# Designing a Binder for Dihydroneopterin Aldolase

The target is dihydroneopterin aldolase from Halobacteria, possibly one domain of it.

Target sequence: MPTDAQQACFEAGIKFGSLYHQFAGTPVSPDSARSLERAMADAIENQPHCESVTVAVDDDAVREAIDHDEGYAELTGHLMTVEMRVRYRGVTVRTRMAMEDGYPRMRLVDVVDDGTSTDDDGAGDDGSAGAADGDR

Starting binder: NKKNKEFLEIIMEIAAFFYNPEDPSITKRLFELFGEDNPEFLKALKKYAEIAYPYGFGGFSDEEEYEKLSEEELELLEFIIDELEKYLQ

In silico complex, binder last:
């Protein structure tokens, strides 16, 4: 059964996936980048378990990606860095999606367990729910 | 610790895959690890996403929602976890 850290990371991955799904392909230029950063961060921060989102669009990468015919680039993960803090129960994960090895790679920066988890660690989907594993 | 960190990072890619199953742009590591050698794993992920998305591993922060998973969904989730553990051991 999943740990709280695993759940927190799953939630972070949902947010990265949601952000990419909603905003990839959006026209962007250096002039519009800051407004887009704020819109993306605000949209994702509304989701449950999300404490903060920071989006940083790389203006130099945008300039290089601009098609001379259009005057804008289509936003991709190549053009931005996204940092998130996500909390599930007593666990907070700090995560980052940035260009690494040729693609926007999701990294776990830090896991903080504040030790305030109560009895839910054992009661949730653990050994008690192990009877629900379909009884082998 | 390095394997546990890697495991957690793959969980993030699985979750992002559920949102973007046809576009591997932000999930390339997942596809590299499983797509060529274990196509049944990616099929299982797609099926699980259709049944349990957006509930994830524990749903909406309420244990009651996790407990609502059907027997089929739990078996599929167990298969997915078992395959990940085999790979990352």
């Amino acid at each position: 059964m999943p740990t709280d850290a695993q759940q927190a990371c799953f939630e972070a991955g949902i947010k990265f996936g949601s952000l990419y799904h909603q905003f990839a392909g959006t026209p962007v230029s250096p002039d519009s980048a800051r407004s887009l950063e704020r819109a993306m961060a605000d949209a994702i921060e509304n989701q449950p378990h999300c404490e903060s989102v920071t989006v940083a669009v790389d203006d130099d990468a945008v300039r290089e990606a601009i098609d001379h015919d259009e005057g804008y680039a289509e936003l991709t993960g190549h053009l931005m860095t996204v940092e998130m803090r996500v909390r599930y129960r007593g666990v907070t994960v700090r995560t980052r999606m940035a260009m690494e090895d040729g693609y926007p790679r999701m990294r776990l920066v830090d896991v903080v367990d504040d030790g305030t988890s109560t009895d839910d660690d054992g009661a949730g989907d653990d050994g008690s729910a192990g009877a629900a594993d379909g009884d082998r | 610790n390095k394997k546990n960190k890697e495991f957690l990072e793959i969980i993030m890619e699985i979750a992002a895959f559920f949102y973007n199953p046809e576009d591997p742009s932000i999930t390339k590591r997942l596809f590299e690890l499983f797509g060529e050698d274990n196509p049944e794993f990616l099929k299982a992920l797609k099926k699980y996403a259709e049944i349990a998305y957006p509930y994830g591993f524990g749903g909406f922060s309420d244990e009651e929602e996790y407990e609502k998973l059907s027997e089929e969904e739990l078996e599929l989730l167990e298969f997915i976890i078992d395959e990940l553990e085999k790979y990352l051991q």

Every structure and every outcome here was computed, not measured, so experiments might show something different.

## Helix 1 along the target's strand

The first step combined Glu13His and Tyr19Val in the binder's helix 1 with Glu63Asp in helix 4. Predicted binding change: essentially none, so the starting design remained the incumbent. Glu13 had hydrogen-bonded to the target's Tyr103 and rested on its Met106; His13 kept Met106 and bonded to that residue's backbone instead. Val19 still touched the target's Ile14, Gly17 and Ser18 but lost His21, as might be expected of a smaller side chain. Residue 63 made no lasting contact in either form.

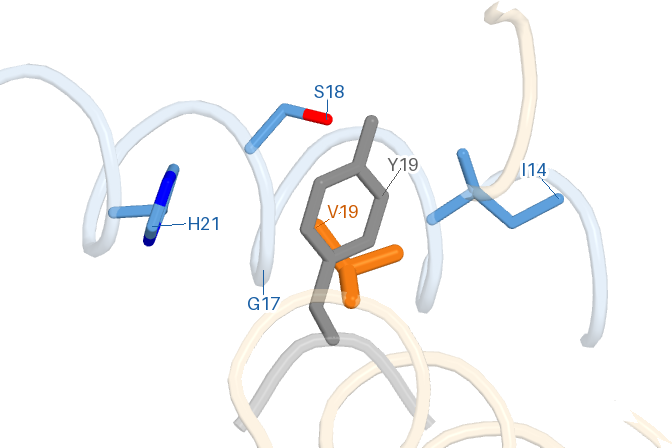
Tyr19Val, with the old side chain in gray, the new one in orange, and the target's Ile14, Gly17, Ser18 and His21 in blue. Dashes in these pictures mark polar contacts in a single prediction; the text counts only contacts that most of the models share.

The second step also stayed in helix 1, with Lys5Glu, Ile11Val and Ala16Gln. Following these replacements, the binder was predicted to bind far more weakly, and the incumbent stood. Lys5 had held the target's Leu108 through side-chain contact and a hydrogen bond to its backbone; Glu5 held nothing. Val11 kept the target's Cys9 and Phe10 but lost Gln6. Gln16 actually gained contacts, at Pro104 and Arg105. The whole pose changed, so the blame can't be assigned, though losing the Lys5 anchor probably didn't help.

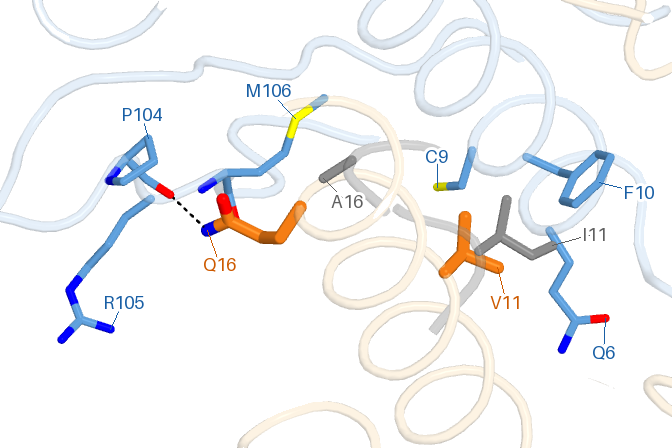
Ala16Gln and Ile11Val, with the old binder laid onto the new pose, near the target's Gln6, Cys9, Phe10, Pro104, Arg105 and Met106.

Next came Glu9Asp, Ile11His and Ala15Arg, again all in helix 1. Engineered into the incumbent, the trio was predicted to loosen binding severely, and it was not carried forward. In the incumbent, Glu9 paired with the target's Arg107, Ile11 covered Gln6, Cys9 and Phe10, and the small Ala15 sat against Phe10, Gly13 and Ile14. The model gave no trustworthy placement for the new complex, so there were no new contacts to read. One plausible inference is that a long, charged arginine suited Ala15's largely nonpolar surroundings poorly.

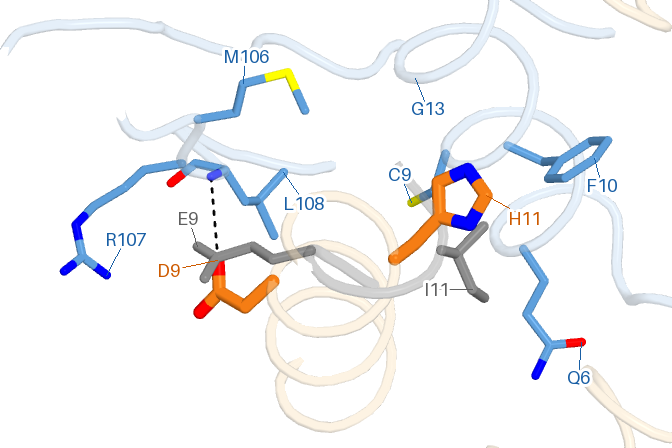
Glu9Asp and Ile11His, near the target's Gln6, Cys9, Phe10, Gly13, Met106, Arg107 and Leu108.

## The first loop and the far helices

The fourth step took in Asn20Met in the loop after helix 1, Ala52Ile in helix 3 and Glu73Lys in helix 4. The model said that these replacements strengthened the interface, and the triple variant became the new incumbent. Asn20 had bonded to the backbone of the target's Gly17; Met20 covered Gly17 and Tyr20 instead. Ala52 and Glu73 had made no lasting contact, whereas Ile52 reached the target's Phe10 and Ile14, and Lys73 touched Phe10 and formed a salt bridge with Glu11. Added greasy contact and a well-matched charge pair plausibly account for the gain, but the three were never separated.

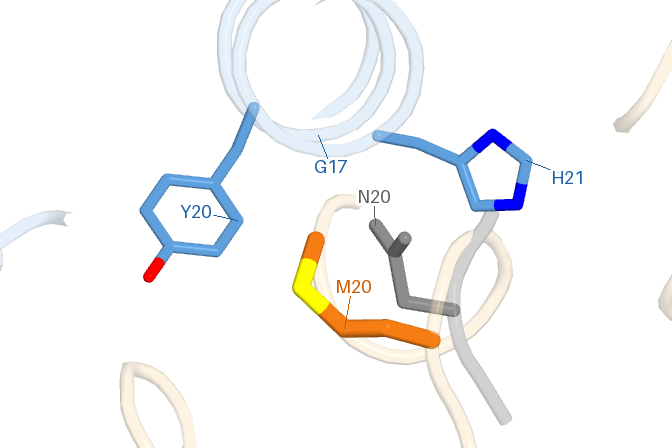
Asn20Met, near the target's Gly17, Tyr20 and His21.

Step five joined Glu13Tyr in helix 1 to Glu78Trp in helix 4. Predicted binding change: a decrease, so the incumbent was kept. Glu13 now formed a salt bridge with the target's Arg105; Tyr13 replaced it with a hydrogen bond, added another to the backbone of Met106, and still touched Met106. Trp78 kept Pro2 and gained Met1. These local contacts don't explain the loss. Elsewhere, the binder's Ile26 gave up the target's Tyr20 and Pro104, a possible contributor.

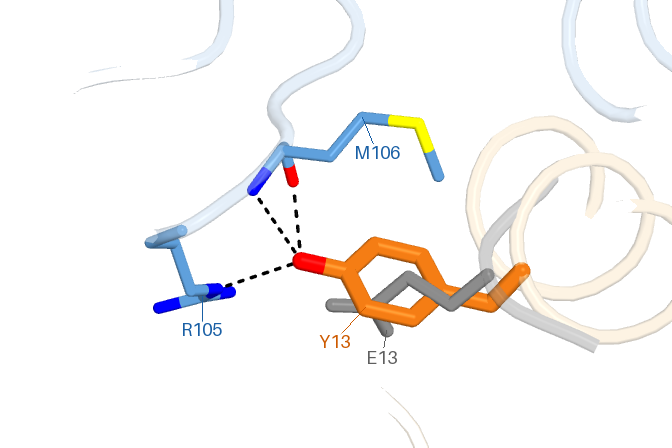
Glu13Tyr, near the target's Arg105 and Met106.

## The second loop and helix 4

Then Ile26Tyr, in the loop before helix 2, was paired with Leu77Asn in helix 4. Following this pair, the binder was predicted to bind far more weakly, and the incumbent stayed. Ile26 had nestled among the target's Phe16, Tyr20 and Pro104; Tyr26 kept only slight contact with Tyr103 and Pro104. Leu77 had covered Pro2, Gln7 and Phe10. Asn77 hydrogen-bonded to Gln7 and kept Phe10, but lost Pro2. A polar side chain in a mostly greasy patch is a likely part of the problem.

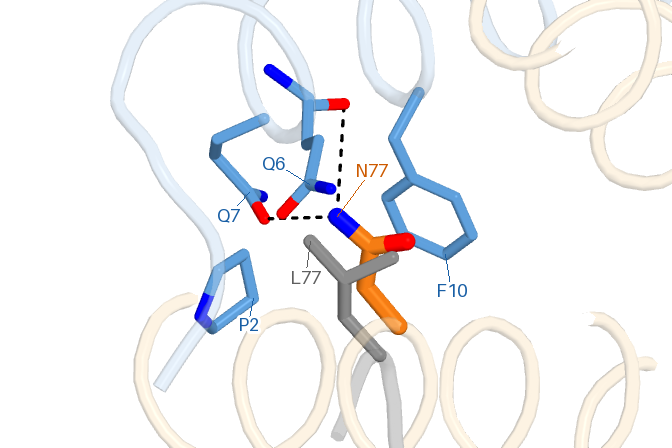
Leu77Asn, near the target's Pro2, Gln6, Gln7 and Phe10.

The following step put Phe18Tyr in helix 1 together with Leu74Lys in helix 4. Engineered into the incumbent, they were predicted to loosen binding badly, and neither was kept. Phe18 had stacked against the target's Phe10, and Tyr18 lost that contact. Leu74 had rested on Met1, Pro2 and Gln7, while Lys74 only grazed Gln7. Exchanging a greasy leucine for a charged lysine beside Met1 and Pro2 probably hurt, though the two replacements can't be told apart.

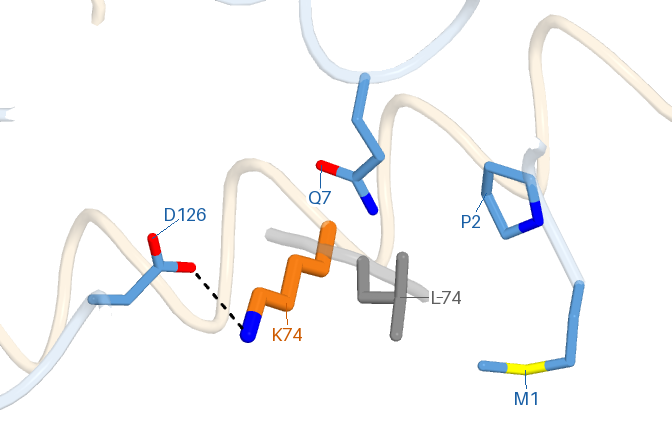
Leu74Lys, near the target's Met1, Pro2, Gln7 and Asp126.

Step eight returned to position 20 with Met20Ser and added Tyr66Asn in helix 4. The model said that the pair weakened the interface, and the incumbent held. Met20's cover over the target's Gly17 and Tyr20 vanished with serine. Tyr66 had been busy: hydrogen bonds to Glu11 and Lys15, plus contact with Glu11, Pro48 and His49. Asn66 kept none of it. Both new side chains are smaller, which may be why neither reached the target's surface.

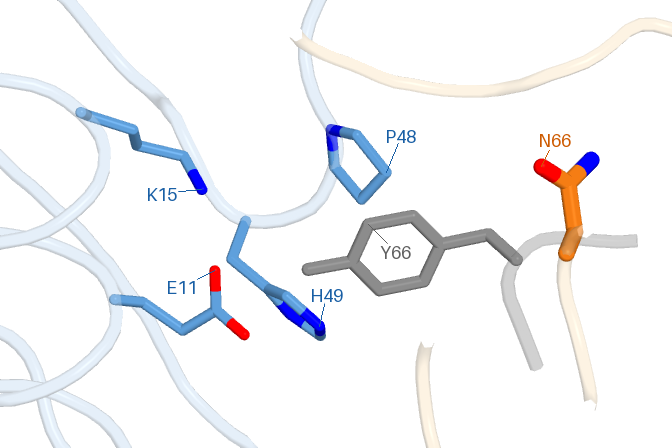
Tyr66Asn, near the target's Glu11, Lys15, Pro48 and His49.

## Helix 1 again, with helices 3 and 4

Step nine set Phe7Trp beside Glu9Pro, both in helix 1. Predicted binding change: a decrease, with the incumbent unchanged. Residue 7 touched the target's Gln6 only lightly, as phenylalanine or as tryptophan. Glu9 was another matter: it paired with Arg105, lay against Arg107 and Leu108, and bonded to Leu108's backbone. Pro9 kept only the Leu108 contact. Proline has no charge to offer the arginines, a likely cost here, and Lys5 lost its hold on Leu108 as well.

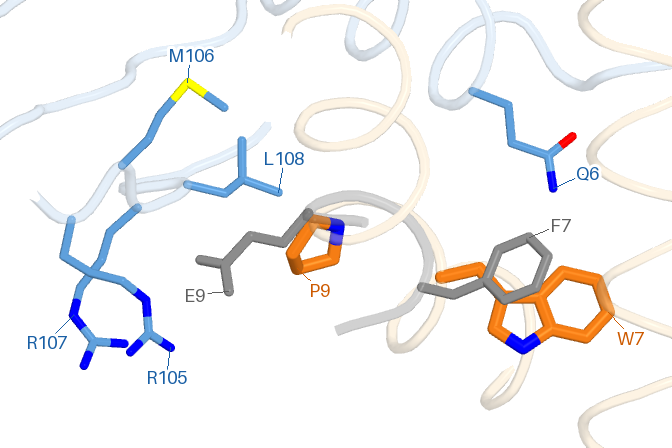
Glu9Pro and Phe7Trp, near the target's Gln6, Arg105, Met106, Arg107 and Leu108.

The tenth step brought together Met20Ser, Gly56Glu in helix 3 and Tyr66Phe in helix 4. Following the three replacements, the binder was predicted to bind more weakly, and the incumbent remained. Ser20 again lost the target's Gly17 and Tyr20. Gly56 had used its backbone to bond with Ser18, Gln22 and Gln47; Glu56 lost those bonds and sat near the target's Glu11, where like charges would repel. Phe66, lacking tyrosine's hydroxyl, kept none of Tyr66's contacts. Any of the three could have contributed.

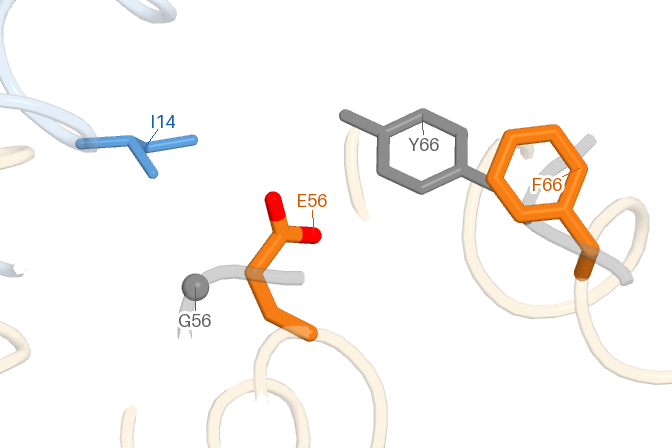
Gly56Glu and Tyr66Phe, with the old binder laid onto the new pose, near the target's Ile14.

Another triple followed: Glu9Gln in helix 1, Ile52Met in helix 3 and Leu77His in helix 4. Engineered into the incumbent, it was predicted to loosen binding greatly, and it was dropped. Gln9 still touched the target's Arg107 and Leu108 and bonded to the backbones of Met106 and Leu108, but its neutral side chain could not keep the salt bridge with Arg105. Met52 lost Phe10 and only skimmed Ile14. His77 bonded to Gln7 and kept Phe10 but lost Pro2. The loss of charge at position 9 is one reasonable suspect among three.

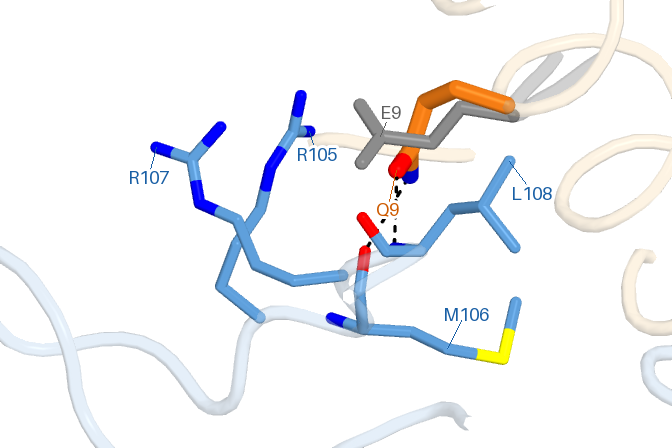
Glu9Gln, near the target's Arg105, Met106, Arg107 and Leu108.

## Helix 2, its leading loop and helix 3

Step twelve coupled Arg29Glu in helix 2 with Tyr66Phe in helix 4. The model said that the pair weakened the interface severely, so the incumbent survived. This one is instructive, because Arg29 sat close to the target's Arg105, like charge facing like, and Glu29 turned that into a salt bridge. Phe66, however, again lost every contact Tyr66 had made. That loss may have mattered, but the contacts don't fully explain so large a drop.

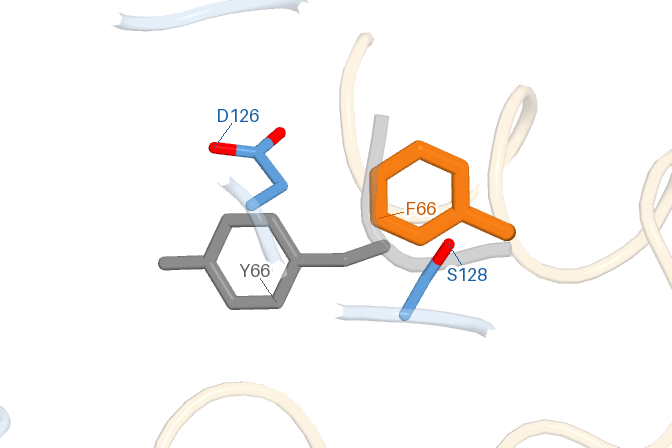
Tyr66Phe, with the old binder laid onto the new pose, near the target's Asp126 and Ser128.

Next were Ser25Lys in the loop before helix 2, Tyr53His in helix 3 and Leu77Met in helix 4. Predicted binding change: a large decrease, and no change of incumbent. Ser25 had lightly touched the target's Tyr20, Tyr103 and Pro104; Lys25 settled on Tyr103. Residue 53 lacked lasting contact before and after. Met77 kept all three of Leu77's partners, Pro2, Gln7 and Phe10. The direct contacts therefore leave the result unexplained, although nearby Ile26 lost Tyr20 and Pro104.

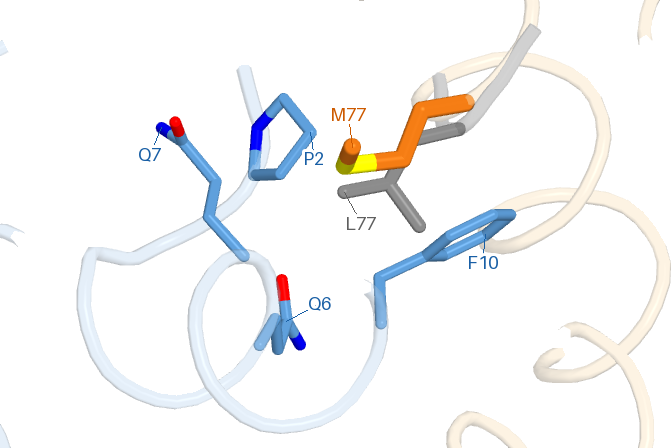
Leu77Met, near the target's Pro2, Gln6, Gln7 and Phe10.

Step fourteen matched Tyr53Ser in helix 3 with Lys73Gly in helix 4. Following them, the binder was predicted to bind more weakly, and the incumbent stood. Position 53 was again out of lasting contact in both forms. Lys73 had touched the target's Phe10 and paired with Glu11; Gly73, with no side chain, kept only a faint brush with Phe10. Losing that charge pair is the likelier cause, but the double replacement doesn't prove it.

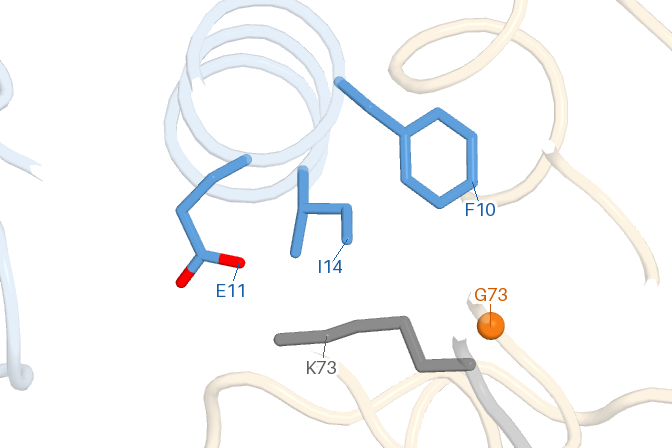
Lys73Gly, near the target's Phe10, Glu11 and Ile14.

The next step held Lys28Gln in helix 2 and Tyr55Gln in helix 3. Engineered into the incumbent, the pair was predicted to loosen binding, and it went no further. Lys28 had lain against the target's Tyr103, and Tyr55 against Ile14. Both glutamines lost their contacts. For position 55, a polar side chain in place of an aromatic one was probably a poor match for isoleucine.

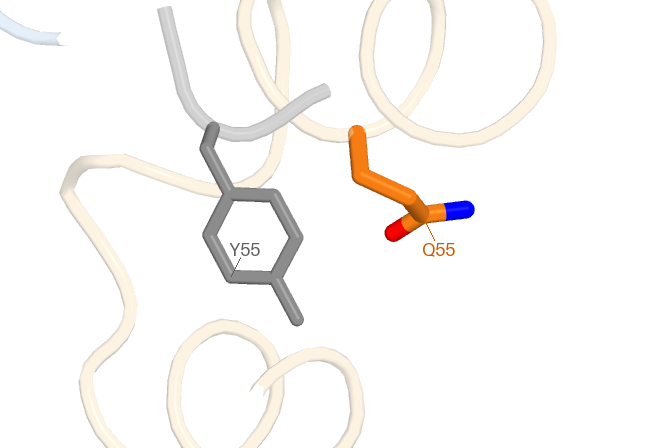
Tyr55Gln, with the old binder laid onto the new pose and no target residue close enough to be drawn.

## Helix 4 and its neighbor

Step sixteen applied Glu63Leu and Ile81Val, both in helix 4. The model said that they strengthened the interface, and the pair entered the incumbent. Glu63 had made no lasting contact, while Leu63 settled on the target's Pro48, a sensible match of greasy surfaces. Val81 kept Gln6 but gave up Pro2. Glu9 also gained a salt bridge with Arg107, while Glu13 lost its own with Arg105. The new Pro48 contact may have helped, though the replacements weren't tested apart.

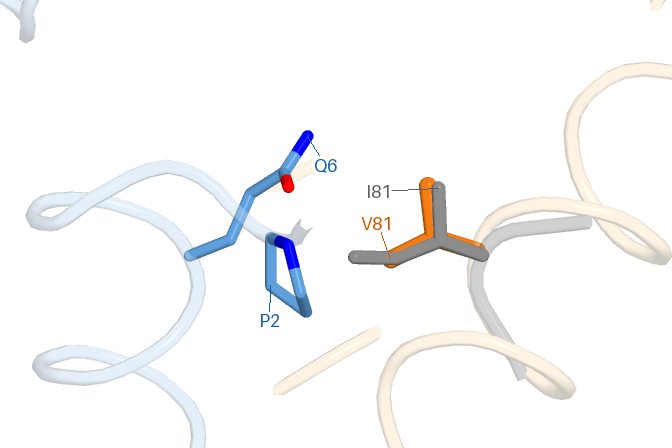
Ile81Val, near the target's Pro2 and Gln6.

Step seventeen paired Tyr55Leu in helix 3 with Leu77Phe in helix 4. Predicted binding change: a large decrease, leaving the incumbent in place. Leu55 lost Tyr55's contact with the target's Ile14. Phe77 kept Pro2 and Phe10 but lost Gln7. Leucine is greasy too, so polarity can't be the whole story at position 55; the lost reach of the larger tyrosine may matter.

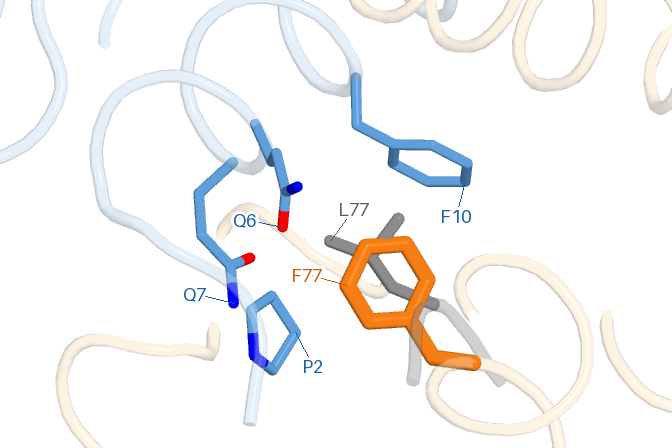
Leu77Phe, near the target's Pro2, Gln6, Gln7 and Phe10.

## The finished complex

The overall best was the incumbent from step sixteen, carrying Asn20Met, Ala52Ile, Glu63Leu, Glu73Lys and Ile81Val. It was predicted to bind far more strongly than the starting design.

Final binder: NKKNKEFLEIIMEIAAFFYMPEDPSITKRLFELFGEDNPEFLKALKKYAEIIYPYGFGGFSDLEEYEKLSEEKLELLEFIVDELEKYLQ

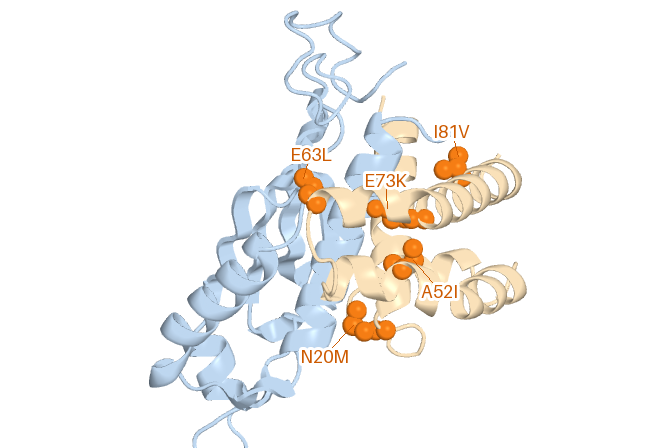
The whole final complex, with the target in pale blue, the binder in pale orange, and side chains that differ from the start as orange spheres.

## What this target wants from a binder

The predictions favor an acid at binder position 9, facing the target's Arg105 and Arg107: aspartate, proline and glutamine all came with losses, though always alongside other replacements. They also favor keeping Lys5 by Leu108.

Around the target's Pro2, Gln7 and Phe10, they favor greasy side chains at positions 74 and 77. Leucine looks best at 77, where asparagine, histidine, methionine and phenylalanine all appeared in much weaker variants, again never alone. Ile52 and Met20 extend the greasy cover over Phe10, Ile14, Gly17 and Tyr20, and Leu63 adds Pro48.

Tyrosine is favored at 66, where its hydroxyl and ring both seem useful, and at 55, against Ile14. Lys73 suits the target's acidic Glu11. Position 13 tolerated histidine in the starting design.

What to avoid, on these predictions, is polar or charged side chains in the greasy patches, an acid near Glu11, and the loss of the acid facing the arginines. But a good local contact is no guarantee: Glu29 gained a salt bridge in a variant that was predicted to bind far worse.